Reshaping a nanobody against a PemK/MazF family toxin

Let us begin with an arginine. It sits on a strand of our target, near leucines, a valine, histidines and acidic residues, and its side chain has a double character: a long, partly greasy stem and a positively charged tip. The target is a type II toxin-antitoxin system PemK/MazF family toxin from Actinomycetes, possibly just one domain of it.

Here is the target sequence: MQYAVEVDGEPDPGEVVWGWVPYEDDPTRGKDRPVLLLAHHDSEWVGLMLSSQDHTRDPEREARHGRHWMDVGAGGWDREGRPSEVRLDRLLRLDDASIRREGAALPRPVFDQVVARAKQFHDLG

And here is our starting binder, a nanobody: QLQLVESGGGLVQAGGSMRLSCAASRNVRGYYVGWHRQAPGKQRELVAKILEYSATYADSVKGRFTISRDNTKNTVYLQMNSLKVEDTAVYYCAAESVLSRQVYWGQGTQVTVSS

In silico complex, binder last:
Amino acid sequence: MQYAVEVDGEPDPGEVVWGWVPYEDDPTRGKDRPVLLLAHHDSEWVGLMLSSQDHTRDPEREARHGRHWMDVGAGGWDREGRPSEVRLDRLLRLDDASIRREGAALPRPVFDQVVARAKQFHDLG
Amino acid sequence: QLQLVESGGGLVQAGGSMRLSCAASRNVRGYYVGWHRQAPGKQRELVAKILEYSATYADSVKGRFTISRDNTKNTVYLQMNSLKVEDTAVYYCAAESVLSRQVYWGQGTQVTVSS
């Protein structure tokens, strides 16, 4: 996975975009959330959702439900400047036409750490 | 590295059904796993692929084929219904890592649909 944030008209790995994230227990419902872009394949992006809620206060409870989070700090995807966490264990698929860009991205060292942690849950070759 | 082993191929009459299995040597979370097929004299073509539980199908097989996965067995299945003679091909399992883009292929299994 290669970090590639650019100031052009195309999204890049490392960028945080907004997209519709279906609920796991009811995919007919969901929520609009920031999504870290990881990889592009066949006109779709694969990414990981972000949240401003602090799931690391009780990580054992989250892990019992199969959810694993990492702090990624604050950035341009949150106008209030709140710190965010990324969910490591659930890959998301987003069509190119369904994402909305705001020009925000993770710093490269944070992105590299996210990818390294995500390997615990996804065999990345 | 990652090894893929197909099974379930063989001879079937048109209109029949068959299920292919692709057993992976380790977990394939984070991979597009799918089936490609190659008929004699034709190029290999995508039949179906799945990431997590989201599946994509070639137009020629929609409504007849279903791809699914069992993560406890590291296995991906292709259920083929309403088979046609033109479905005759060698079917290959392939896994592409979403992040590294590395692609692994199985050895193929023959499916022959007789009229």

Every structure and outcome we discuss is a computed prediction, and none is a laboratory measurement. Each step mutates the binder's loops, CDR1, CDR2 or CDR3, and is compared with the current lead, the best design so far. At first that is the starting nanobody, which cannot be placed on the target with any confidence.

We open with Arg29→Lys + Gly30→Thr + Leu99→Tyr, and the result is expected to be a weaker binder. CDR1 keeps its charge but loses a flexible glycine, while CDR3 gains a ring. Neither design has a reliable pose, so contacts cannot tell us why.

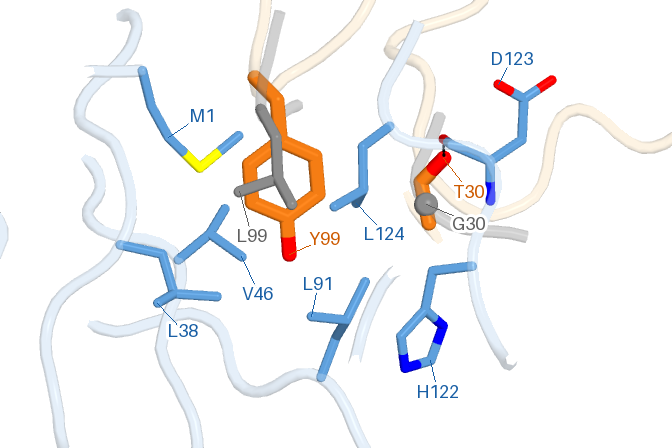
Leu99→Tyr and Gly30→Thr are shown with target Leu38, Leu91, Asp123 and Leu124, with old side chains in gray, new ones in orange and target residues in blue. Here and below, any dashes link polar atoms that lie close in one sampled model; only those that persist from model to model count as bonds in the text.

Next, Arg29→Asn + Glu52→Gly + Ser100→Gly is computed to be unfavorable. Glycines might loosen CDR2 and CDR3, but with the placement still uncertain, that is only a guess.

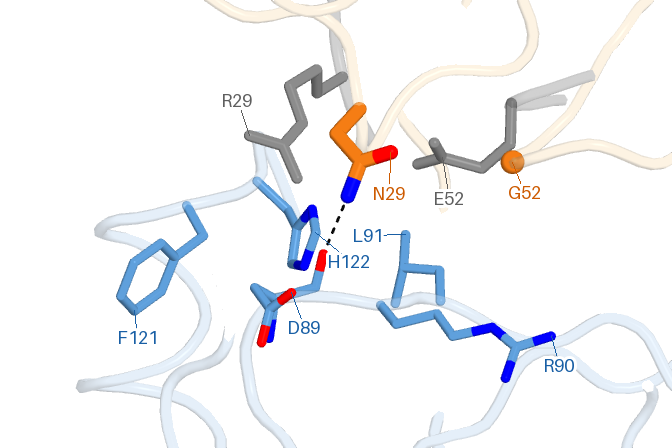
Arg29→Asn and Glu52→Gly are shown with target Asp89, Leu91, Phe121 and His122.

With Tyr32→Arg + Ser97→Ile + Val98→Ile, the nanobody is predicted to bind more weakly. It adds charge to CDR1 and greasy bulk to CDR3, and again there is no dependable interface to inspect.

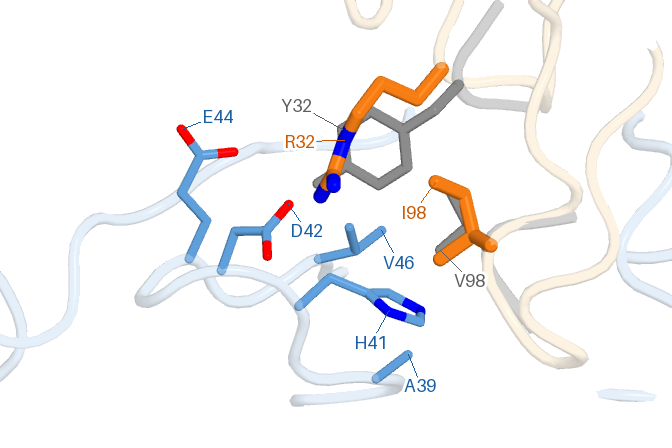
Val98→Ile and Tyr32→Arg appear with target His41, Asp42, Glu44 and Val46.

Arg26→Leu + Tyr31→Phe + Leu51→Asn is also computed to be unfavorable. CDR1 becomes less polar and CDR2 more polar, without settling the pose. The starting nanobody remains the current lead.

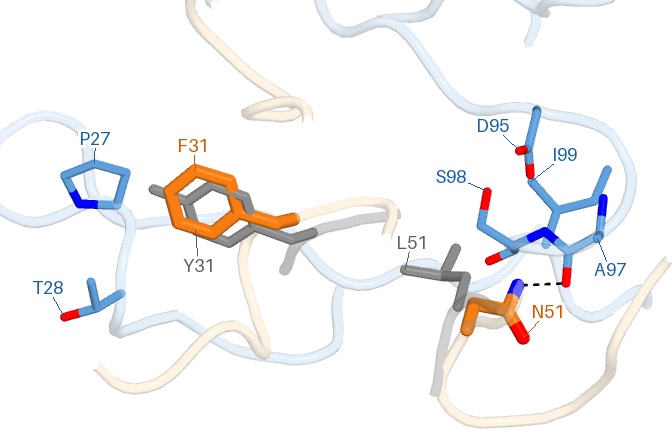
Tyr31→Phe and Leu51→Asn appear with target Pro27, Thr28, Asp95 and Ile99, the old binder laid onto the new pose.

Now take Tyr31→Met alone. This is expected to be a far stronger binder, and it becomes the current lead. We now have a credible pose, in which Met31 of CDR1 rests against target Asp123, in the loop at the end of the target chain. A slim, flexible side chain may fit where a rigid ring does not, although we have no trustworthy tyrosine contacts for comparison.

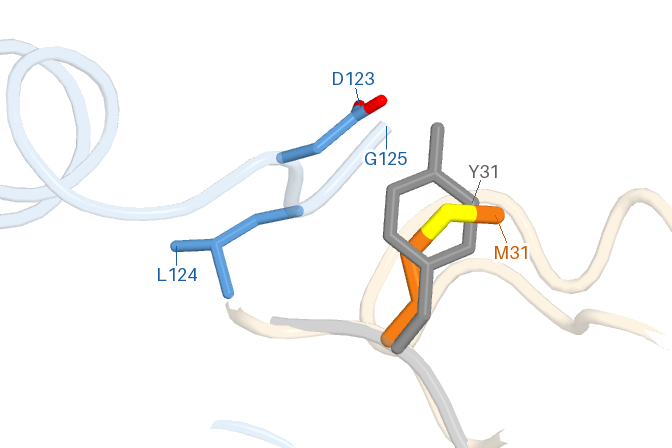
Tyr31→Met is shown with target Asp123, Leu124 and Gly125.

In CDR3, Ser100→Tyr is computed to be unfavorable, and we set it aside. Serine and tyrosine both lie against target Gly125, so the contacts offer no clear reason. Perhaps a terminal glycine gives a large ring too little surface to bury itself against.

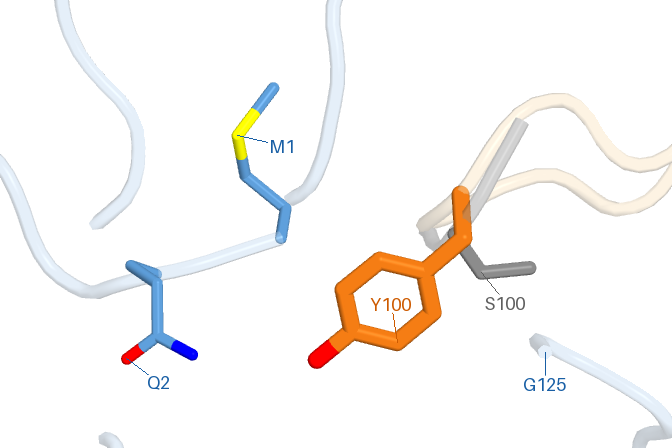
Ser100→Tyr is shown with target Met1, Gln2 and Gly125.

The variant Tyr32→Phe + Thr56→Ser + Ser100→Thr is predicted to bind more tightly, and all three mutations join the current lead. Without its hydroxyl, the ring at binder position 32 gives up a hydrogen bond to target Glu44, stays against His41 and Val46, and now also meets Arg93. In CDR2, Thr56 only grazes target Glu44, whereas Ser56 hydrogen bonds to target Arg93. Thr100 keeps the contact with target Gly125.

The neighbors adjust too. Binder Arg29 gains a hydrogen bond to the backbone of target Phe121, and binder Lys49 forms a salt bridge with target Glu44, while coming near the like charge of Arg93. Better engagement of that arginine is a plausible explanation, but we cannot credit any one mutation.

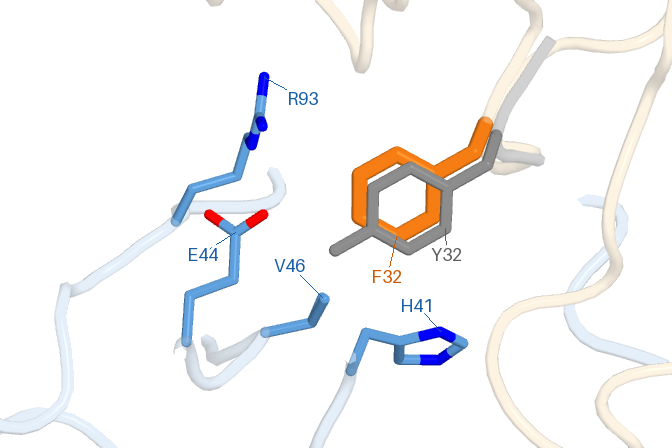
Tyr32→Phe is shown with target His41, Glu44, Val46 and Arg93.

Met31→Lys + Glu52→Lys + Ser56→Lys gives what is expected to be a far weaker binder, with no reliable pose. In the current lead, Met31 touches target Asp123, Glu52 lies on target Leu91 and hydrogen bonds to His122, and Ser56 bonds to target Arg93. So much added positive charge may be repelled around that arginine.

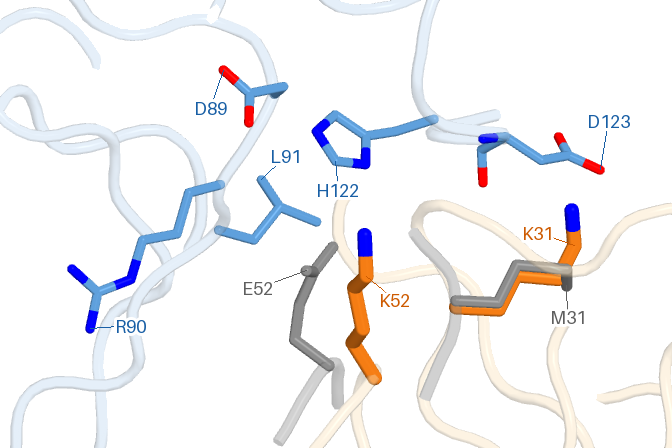
Glu52→Lys and Met31→Lys appear with target Arg90, Leu91, His122 and Asp123, the variant laid onto the earlier design's pose.

Thr100→Asn leaves predicted binding about the same, so threonine stays. Both side chains sit against target Gly125, which suggests that this spot accepts more than one small polar residue.

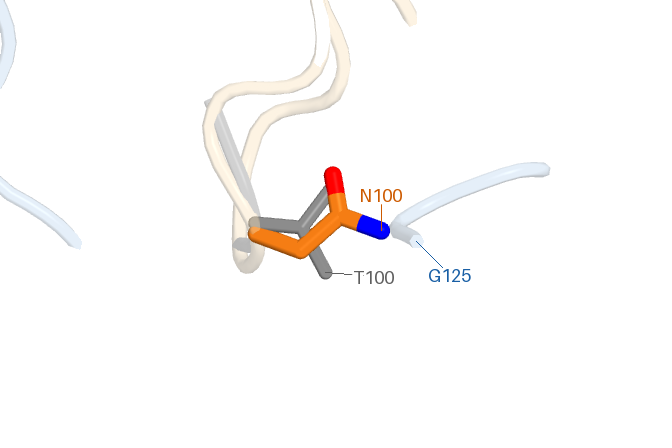
Thr100→Asn is shown with target Gly125.

Elsewhere in CDR3, Glu96→Tyr is computed to be strongly unfavorable. Glu96 leans on target His41, and with tyrosine the whole placement becomes uncertain. The ring may be too bulky, or the negative charge may matter beside the histidine. Either way, this mutation comes alone, so we know the position is sensitive to it.

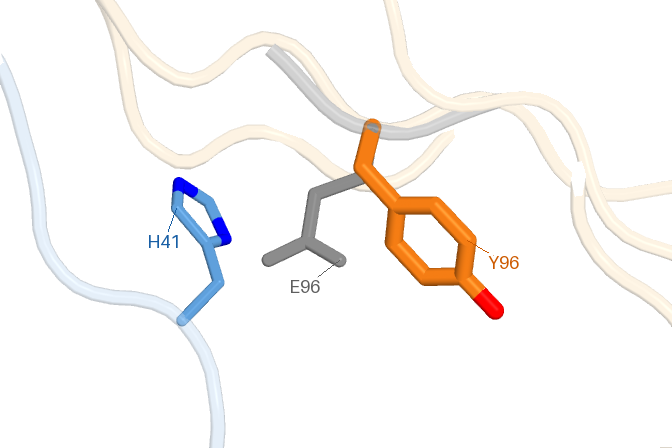
Glu96→Tyr appears with target His41, the variant laid onto the earlier design's pose.

With Met31→Tyr + Ser56→Thr + Val98→Ile, the design is predicted to bind much more weakly, and its pose is no longer dependable. In the current lead, Val98 nestles against target Val46 and Leu124, while its backbone hydrogen bonds to His41 and to the backbone of Leu124. Isoleucine could crowd that arrangement. But we are also undoing Tyr31→Met, which could by itself account for the drop.

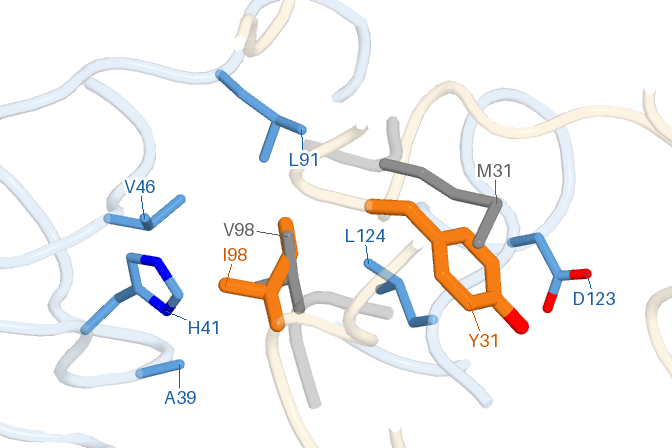
Val98→Ile and Met31→Tyr are shown with target His41, Val46, Asp123 and Leu124.

Ala55→Pro, in CDR2, is expected to make a weaker binder. Alanine hardly reaches target Arg93, while proline's backbone accepts a hydrogen bond from it. Yet binder Leu51 stops packing against that arginine, and binder Ser54 loses its backbone bond to it. Proline probably reshapes the loop, at a cost that is not repaid even with binder Lys49 now farther from the arginine's charge.

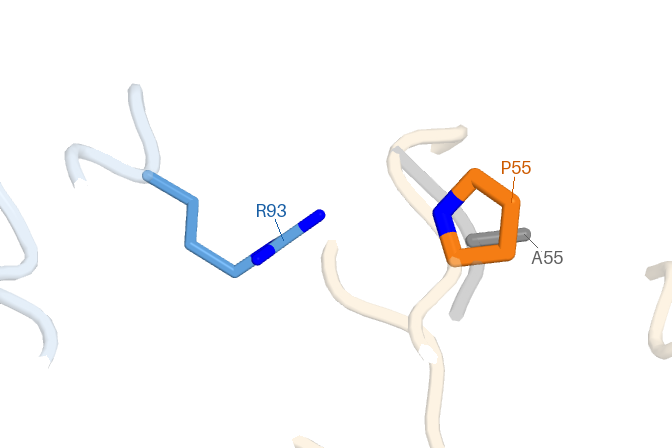
Ala55→Pro is shown with target Arg93.

Our next combination, Met31→Lys + Ser54→Trp + Glu96→Gln, is computed to be very unfavorable. Lys31 does add a salt bridge to target Asp123. However, Trp54 trades serine's hydrogen bonds to target Arg93 for packing against Leu91 and Arg93, and Gln96 only brushes target His41. Binder Phe32 also slips off target Arg93, and binder Leu51 off target Leu91. The tryptophan may be displacing its neighbors, though the three effects cannot be separated.

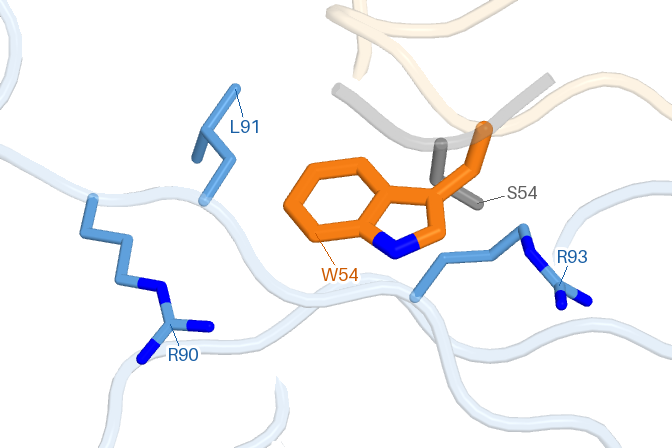
Ser54→Trp is shown with target Arg90, Leu91 and Arg93.

A nanobody carrying Gly30→Arg + Ile50→Val + Ser54→Ile is predicted to bind far more weakly, and cannot be placed with confidence. Gly30 lies just within reach of target Leu91, His122, Asp123 and Leu124, where an arginine may lack room. Ile50 has only glancing contact with target Arg93, but Ser54 offers it a hydroxyl that isoleucine cannot supply.

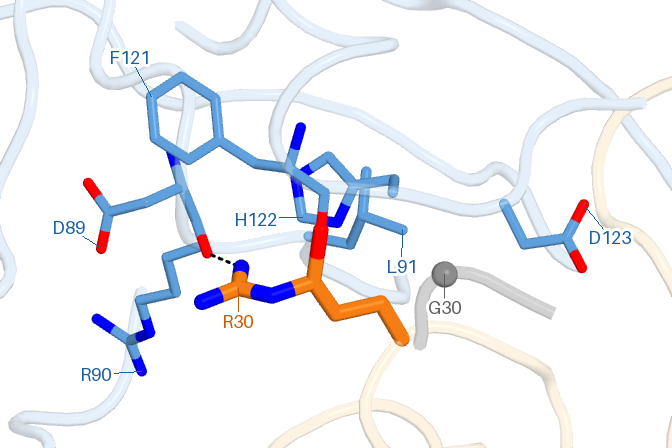
Gly30→Arg is shown with target Asp89, Leu91, His122 and Asp123.

Then comes Ser54→Gly + Ser56→Arg + Ser97→Arg, which is computed to be unfavorable. Arg56 makes a salt bridge with target Asp42. Arg97, replacing a serine with only faint contacts, lies along the target's last residues and pairs with Asp123. Against that, the hydroxyl bonds to target Arg93 disappear, binder Lys49 loses target Glu44, and binder Glu96 leaves target His41. The new salt bridges apparently do not make up for what is lost.

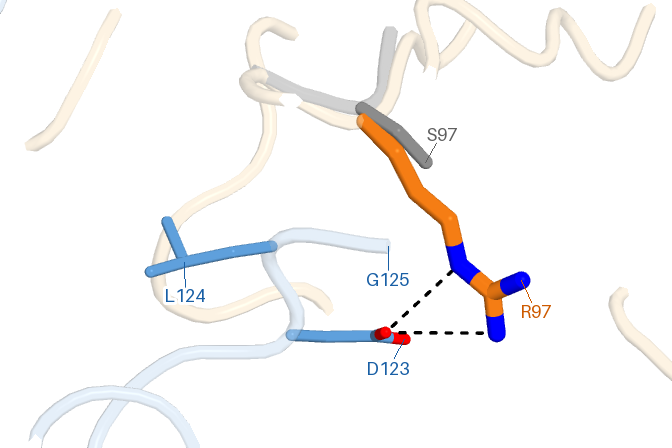
Ser97→Arg is shown with target Asp123, Leu124 and Gly125.

For Arg29→Val + Leu51→Asn + Ser56→Glu, we get what is expected to be a much weaker binder, with an unresolved pose. In the current lead, Arg29 hydrogen bonds to the backbone of target Asp89 and Phe121, which a valine side chain cannot do. Leu51 covers target Val46, Leu91 and Arg93, a largely greasy surface that should suit asparagine poorly. Ser56, a partner of target Arg93, is replaced too, so any of the three could contribute.

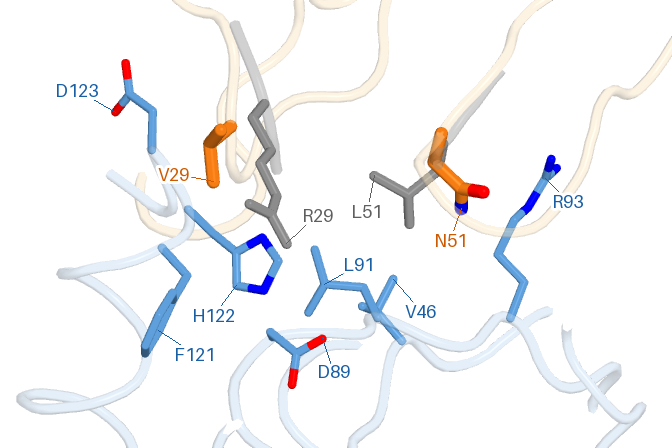
Arg29→Val and Leu51→Asn appear with target Val46, Asp89, Leu91, Arg93 and Phe121, the variant laid onto the earlier design's pose.

Arg26→Gln + Ser54→Gly + Ala55→Arg is computed to be strongly unfavorable. Arg26 has a salt bridge with target Asp123, which glutamine scarcely touches. Gly54 keeps the backbone bond to target Arg93 but lacks serine's hydroxyl, and Arg55 makes as little contact as alanine. It looks like a loss of polar interactions with nothing in return, and the current lead stands.

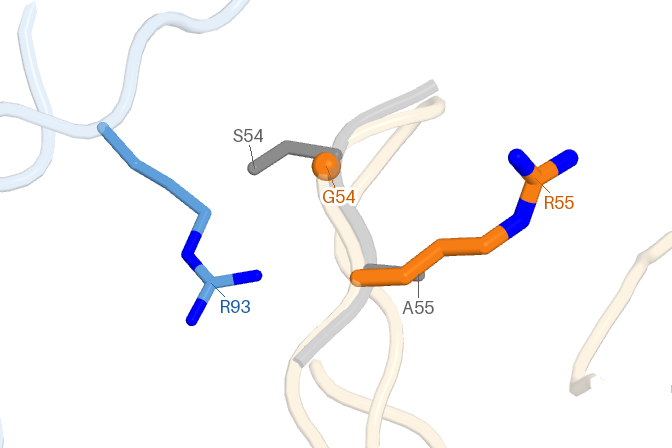
Ser54→Gly and Ala55→Arg are shown with target Arg93.

With Glu52→Gln + Tyr53→Asp + Gln102→Glu, the nanobody is predicted to bind more tightly, and becomes the current lead. Gln52 keeps glutamate's packing against target Leu91 and its hydrogen bond to His122, and adds a bond to the Leu91 backbone. That makes chemical sense, since an amide can donate a hydrogen bond and a carboxylate cannot. Binder positions 53 and 102 have no lasting target contact before or after, but their new charges could act indirectly, so the gain belongs to the set.

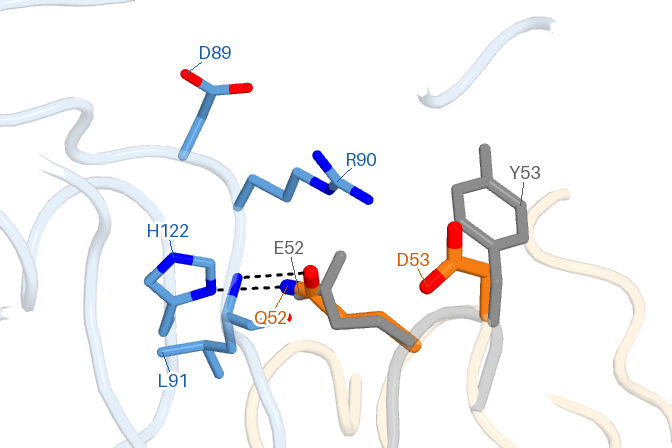
Glu52→Gln and Tyr53→Asp are shown with target Asp89, Arg90, Leu91 and His122.

That design is our overall best. It carries Tyr31→Met + Tyr32→Phe + Glu52→Gln + Tyr53→Asp + Thr56→Ser + Ser100→Thr + Gln102→Glu, has a confidently modelled interface, and is expected to be a far stronger binder than the starting nanobody.

Here is its sequence: QLQLVESGGGLVQAGGSMRLSCAASRNVRGMFVGWHRQAPGKQRELVAKILQDSASYADSVKGRFTISRDNTKNTVYLQMNSLKVEDTAVYYCAAESVLTREVYWGQGTQVTVSS

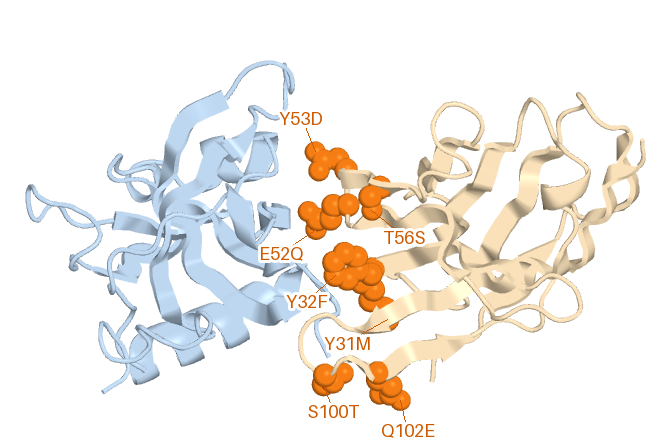
The whole final complex is shown with the target in pale blue, the binder in pale orange and the side chains that differ from the start as orange spheres.

So what does this target want? At the center, the predictions favor hydrophobic side chains: binder Phe32, Leu51 and Val98 around target Val46, and binder Leu99 against target Leu38 and Leu124. The backbone at binder positions 98 and 99 pairs with that of target Leu124. In CDR2, they favor small hydroxyl residues at 54 and 56 to meet target Arg93, and an amide at 52 for target Leu91 and His122, while binder Lys49 pairs with target Asp42 and Glu44.

Along the target's final loop, they favor flexible methionine at binder position 31, the clearest single gain. Binder Arg26 supplies a salt bridge to target Asp123, Arg29 bonds to the target backbone, and a small polar residue suffices at 100. Nearby, binder Glu96 rests on target His41, and binder Arg101 bonds to the backbone of target His40.

The predictions argue directly against tyrosine at binder positions 31, 96 and 100, and proline at 55. With less certainty, because those mutations come in groups, they also disfavor bulk at 30 or 54, glycine at 54, a polar residue at 51 and extra positive charge in CDR2. Above all, they favor keeping the existing network of contacts over adding a salt bridge that disturbs it.